The target is a cysteine peptidase family C39 domain-containing protein from Eubacteriales.

Target sequence: MTIDYKGALSVKAGPLLLRRYILKISLILQEYPYECGVACLAMIGAFHGKSIKLEEYRKLFNCPTQRQSFDDICKAAAKISLETTGIKIKELKDSLIFPCIGQLEITEGSLHFVVIYSVGENIVIADPARGLRQIPNDIFNKIFTGNVLLFRVKT

Starting binder: MSRKLTKKEKKAFKEAAQYYVDELRETIEEEGLTPKEVADDFISTMENHSSALMAFPEFRKMMKKFRKMGFSPKEFGEVTGTYMAEILEEE

All structures and binding outcomes here are computed predictions, not measurements.

## Candidate 1

Y20→F, T27→D, S50→P and S51→D are a predicted loss for binding against the starting design, our first reference. Binder Y20 originally rests against target L17, and S51 hydrogen-bonds to the backbone of target D94. The variant cannot be placed reliably, so its contacts are unknown, but a proline may disturb helix 2.

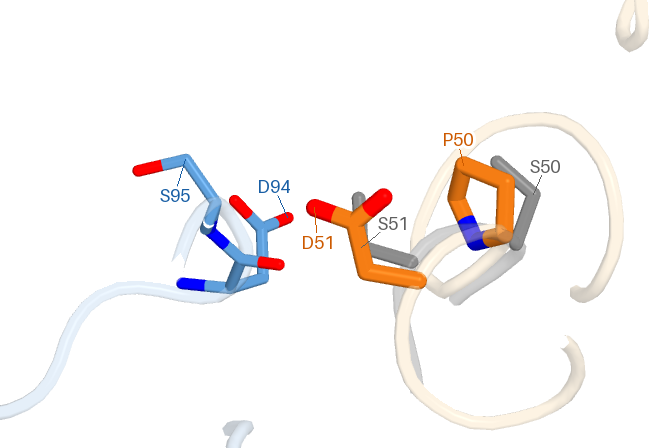
S51→D and S50→P overlaid on the reference pose by target D94 and S95, with old side chains gray, new ones orange and target residues blue. Each close-up shows one of several predicted models, with close polar atoms joined by dashes; the description keeps to bonds found in a majority of the models.

## Candidate 2

In this binder, P57→E and E58→I reduce predicted binding. In helix 3 of the reference, P57 lies against target F47 and E58 forms a salt bridge with target K24. No dependable pose emerges, but isoleucine cannot pair with a lysine, and glutamate is a poor partner for an aromatic face.

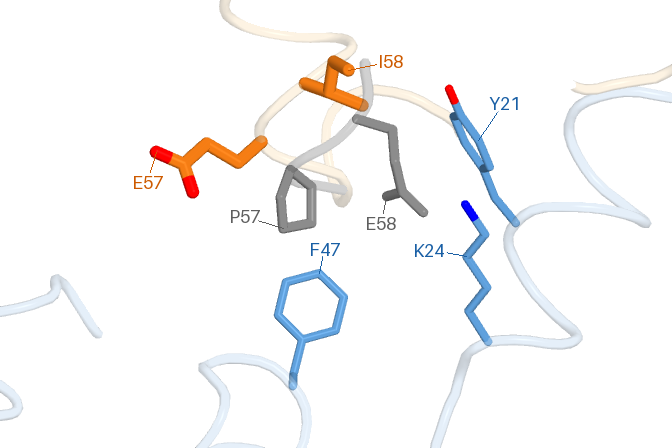
E58→I and P57→E with target Y21, K24 and F47.

## Candidate 3

Bottom line on E23→S, E31→Q, F42→Y and L53→F: much poorer predicted binding. The pose becomes uncertain. Binder E23 had paired with target R20 and K24, and E31 with target R19, so both charges go at once. Phenylalanine may also be too bulky where L53 fits against target L17, L18 and Y21.

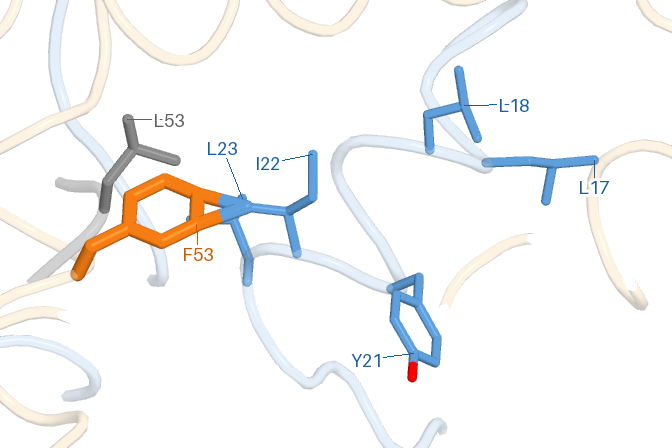
L53→F with target L17, L18, Y21 and I22.

## Candidate 4

Once E23→P and D41→N are made, the modelled interaction is undermined and the docking unresolved. Proline removes E23's salt bridges and probably strains helix 1. Binder D41 accepts a hydrogen bond from the backbone of target L16, which neutral asparagine might do less well.

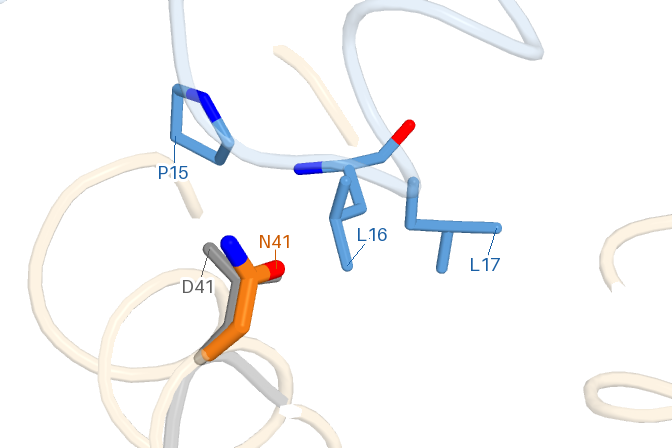
D41→N overlaid on the reference pose by target P15, L16 and L17.

## Candidate 5

By the model's reckoning, the variant with E23→N, L24→A, L53→R and E58→P is a weaker binder than the reference. Its placement is unreliable. Alanine gives up much of L24's reach toward target L16, L17 and R20, arginine brings charge into L53's hydrophobic site, and both acids facing target K24 disappear. Any of these could contribute.

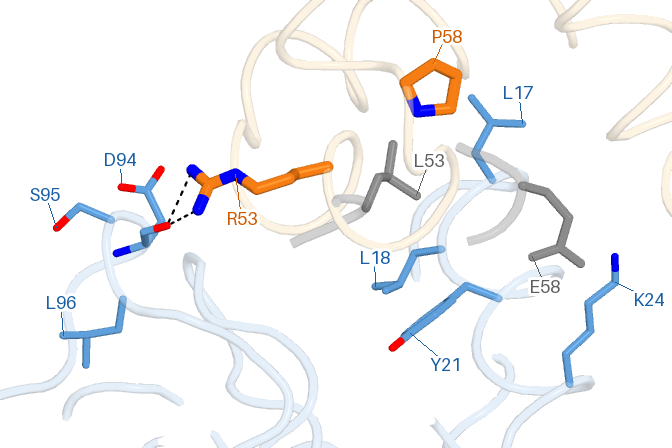
L53→R and E58→P with target L17, L18, Y21 and K24.

## Candidate 6

L33→M, D41→S, S51→I and A52→V are a large predicted loss for binding, with no trustworthy pose. Binder L33, in a loop, and D41 both meet target L16 in the reference. Serine may be too short for D41's hydrogen bond, while the β-branched replacements could crowd helix 2 where A52 meets target S118.

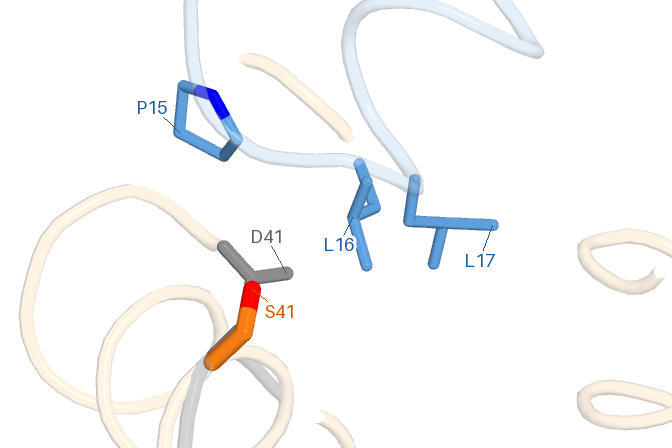
D41→S overlaid on the reference pose by target P15, L16 and L17.

## Candidate 7

Here D41→E and F59→L sharply reduce predicted binding, and the binder finds no clear seat. Glutamate keeps the charge, but its extra methylene may misalign the bond to the target L16 backbone. Binder F59 only grazes target L17 and Y21, though it could also support the binder's fold.

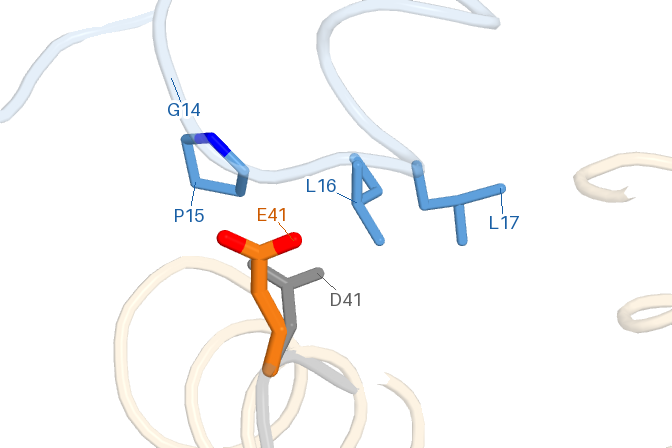
D41→E overlaid on the reference pose by target G14, P15, L16 and L17.

## Candidate 8

Bottom line on L24→F and E31→F: poorer predicted binding. Without a firm pose we can only infer why. A rigid ring may not fit L24's space beside target L16 and L17, and a ring at binder position 31 forfeits the salt bridge to target R19.

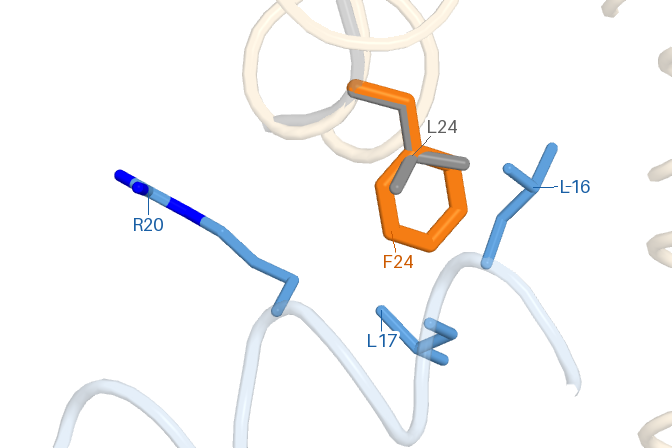
L24→F overlaid on the reference pose by target L16, L17 and R20.

## Candidate 9

With E23→Q, D41→R, F56→Y and E58→L, the modelled interaction is badly undermined and the pose indeterminate. Acids are removed and an arginine added opposite a basic target helix. Tyrosine also brings a hydroxyl to the hydrophobic site where F56, in a binder loop, meets target Y21, I25 and F47.

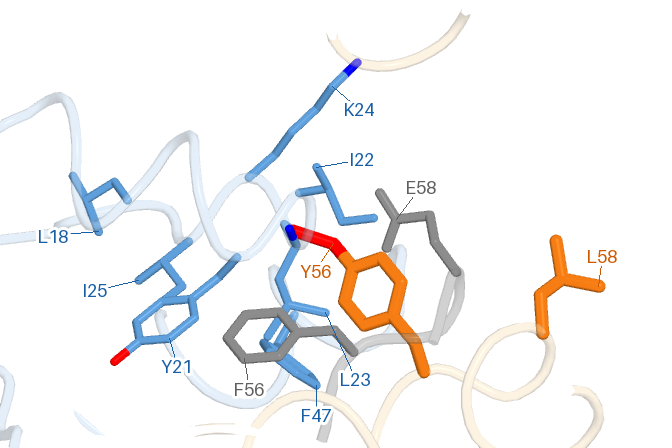
F56→Y and E58→L with target Y21, K24, I25 and F47.

## Candidate 10

The model rates the variant with Y20→W, L24→I, F42→L and A52→M a weaker binder, and cannot position it with confidence. Binder Y20, L24 and, marginally, F42 all touch target L17 in the reference, so that surface is reshaped. Methionine may also overfill the space by target S118.

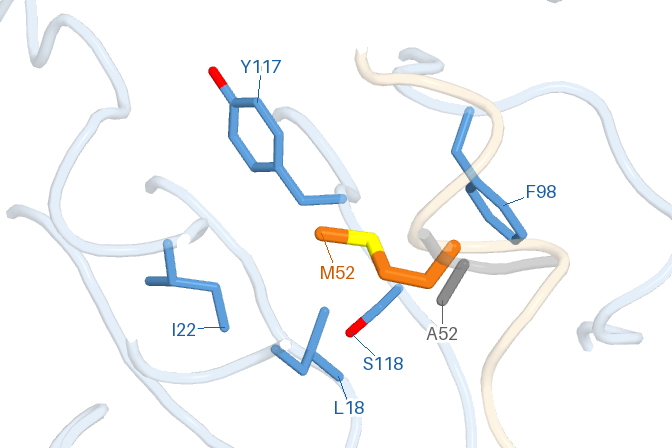
A52→M overlaid on the reference pose by target L18, F98, Y117 and S118.

## Candidate 11

Y19→F, Y20→F, N48→K and H49→Y are predicted to be about binding-neutral. Binder F19 still brushes target Y21 and F20 still meets target L17, suggesting that neither hydroxyl is essential. Binder Y49 extends from target P15 to L18 and S118, while K48 loses a faint contact with target D94. With no net benefit, the reference stays.

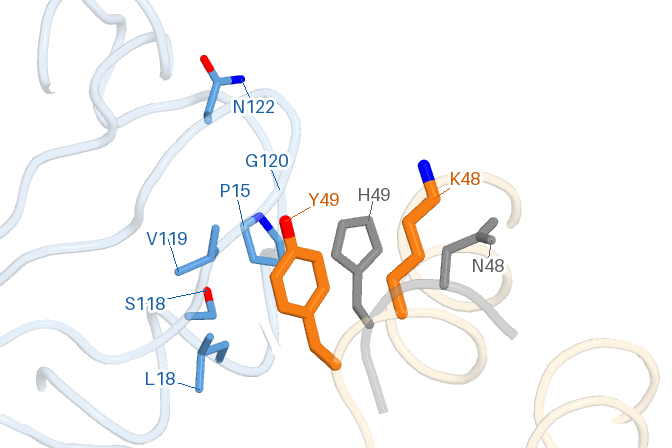
H49→Y and N48→K with target P15, L18 and S118.

## Candidate 12

In this binder, R25→K and S51→D leave predicted binding essentially unaltered, and are not kept. Binder position 25 has no consistent target contact either way. D51 trades serine's backbone hydrogen bond for a like charge near target D94. That looks unfavorable yet is tolerated, so S51→D alone probably does not explain candidate 1.

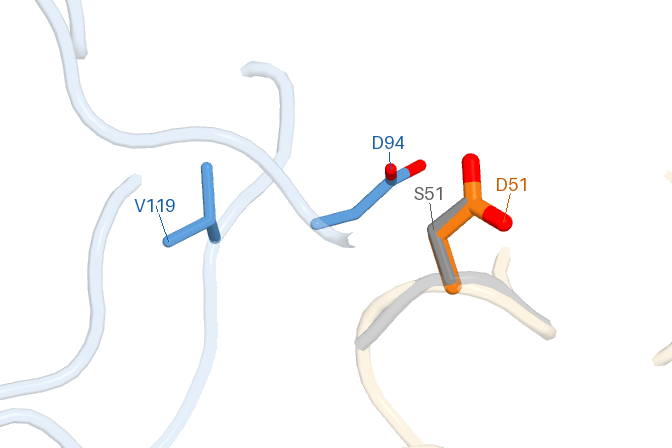
S51→D by target D94 and V119, with the old binder overlaid on the new pose.

## Candidate 13

Bottom line on Y19→H and F42→L: greatly improved predicted binding, and a new reference. The changed residues explain little directly: H19 loses a slight touch on target Y21, and L42 only skims target L17, as F42 did.

The gains lie elsewhere. Binder Y20 hydrogen-bonds to target Y21, H49 hydrogen-bonds to target S118, and A52 settles against target L18. The smaller side chains may let the helices seat better, though neither change can be credited alone.

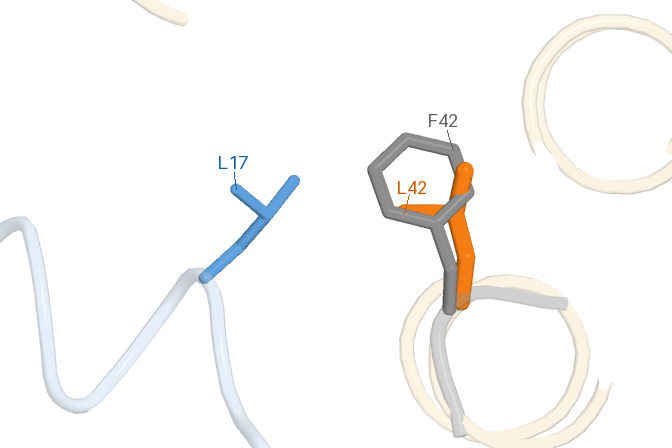
F42→L by target L17, with the old binder overlaid on the new pose.

## Candidate 14

Once F56→H and E58→K are made, the modelled interaction is severely undermined and the pose shifts. Binder F56 had nestled among target L18, Y21, I22, I25 and F47, whereas the smaller, more polar histidine retains only I22. The charge reversal at binder position 58 loses the salt bridge to target K24.

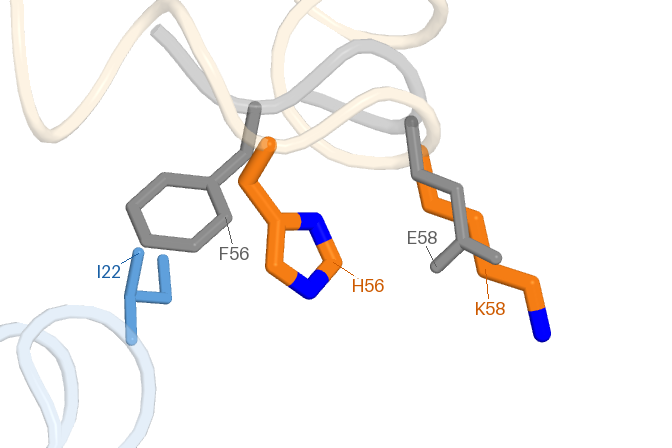
F56→H and E58→K with target I22, the old binder overlaid on the new pose.

## Candidate 15

By the model's reckoning, the variant with E23→S and F56→M is a far weaker binder than the reference. Binder S23 hydrogen-bonds to target R20 but cannot form salt bridges, and M56 reaches only target Y21 and F47. Helix 1 picks up contacts, but binder A52, A55 and E58 lose theirs with target L18, F47 and K24, respectively. Hydrophobicity alone seems unable to replace the ring.

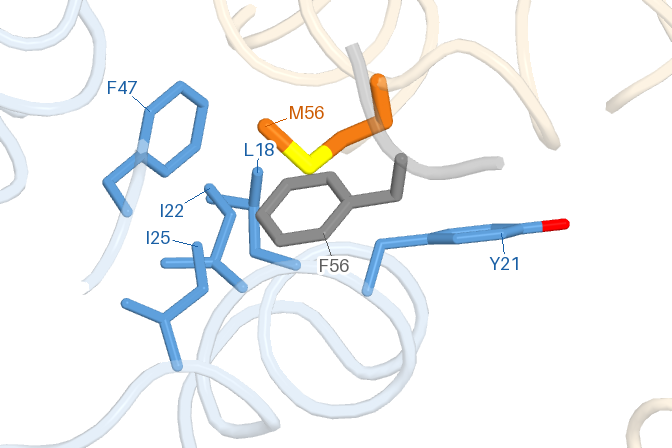
F56→M with target L18, Y21, I22, I25 and F47.

## Candidate 16

T45→V and F56→M are a large predicted loss for binding, and no credible pose remains. Valine has roughly the shape of T45, which lies against target P15, but lacks its hydroxyl. F56→M is shared with the previous candidate, making it the likelier cause, though it is not tested alone.

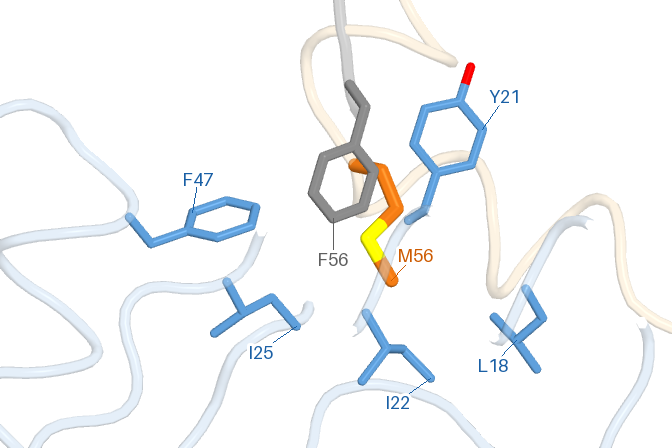
F56→M amid target L18, Y21, I22, I25 and F47.

## Candidate 17

Together, H19→F, L42→Q, A52→G and E58→Q boost predicted binding, and this becomes the reference. Neither F19 nor Q42 contacts the target consistently. Binder G52 gives up alanine's contact with target L18 and lightly approaches target F98, Y117 and S118, perhaps letting helix 2 sit closer.

Binder Q58 exchanges the salt bridge to target K24 for contact with target Y21, and binder Y20 loses its hydrogen bond to that tyrosine. Both bonds therefore appear dispensable, but the contacts do not single out the helpful change.

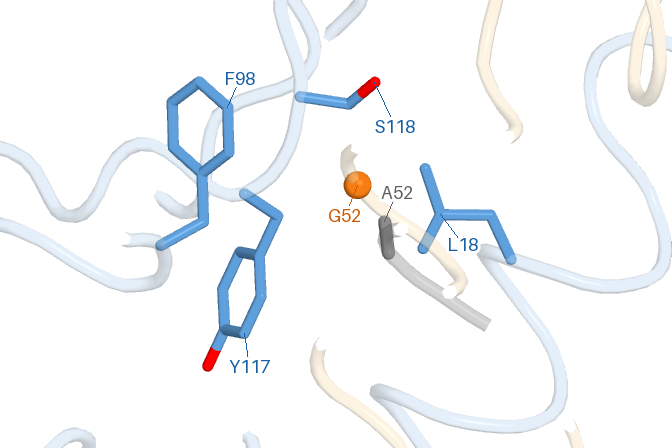
A52→G with target L18, F98, Y117 and S118.

## Candidate 18

Bottom line on E23→D, S51→D, F56→K and Q58→E: much poorer predicted binding, without a reliable pose. Earlier designs tolerate D51 and E58, so suspicion falls on the other two. Lysine puts a charge where F56 meets target L18, Y21, I25, F47 and Y117, and aspartate may fall short of target R20 and K24.

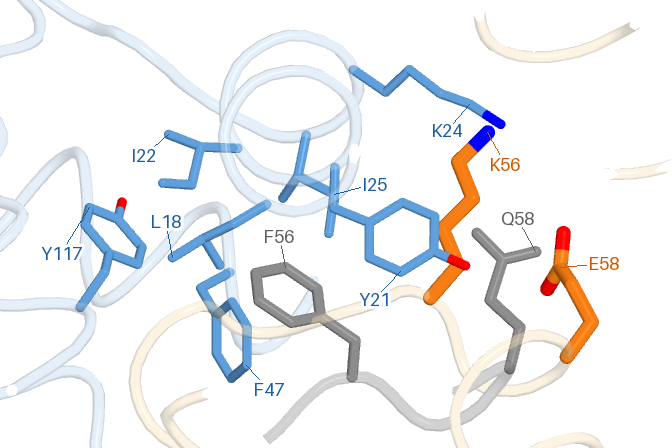
F56→K and Q58→E overlaid on the reference pose by target Y21, K24, I25 and F47.

## What the target wants

The best design is candidate 17. It carries Y19→F, F42→Q, A52→G and E58→Q relative to the start, and is predicted to bind far better, with a confidently modelled interface.

Final binder: MSRKLTKKEKKAFKEAAQFYVDELRETIEEEGLTPKEVADDQISTMENHSSGLMAFPQFRKMMKKFRKMGFSPKEFGEVTGTYMAEILEEE

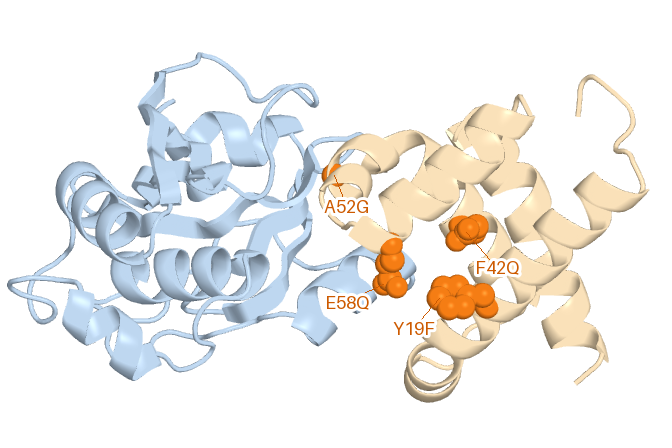
The final complex, target pale blue and binder pale orange, with side chains that differ from the start as orange spheres.

The predictions favor a hydrophobic grip on the target helix from L16 to I25. Binder F56 fills the site around target Y21, I25 and F47, supported by L53 and A55, and every candidate replacing it fares far worse. Binder L24 and L33 cover target L16, while an aromatic residue at 20 meets target L17.

Around that core, the predictions favor glutamates at binder positions 23 and 31 for target R20, K24 and R19, and aspartate at 41 for the target L16 backbone. Binder T45 and H49 flank target P15, with H49 also bonding to target S118. Position 52 seems best kept small, 42 does well with leucine or glutamine, and 58 accepts neutral glutamine.

The things to avoid appear to be polar or flexible substitutes for F56, extra bulk at binder positions 24, 52 and 53, new helix prolines, and replacing E23 or D41. Because the changes always come in groups, these preferences are inferences from the overall pattern.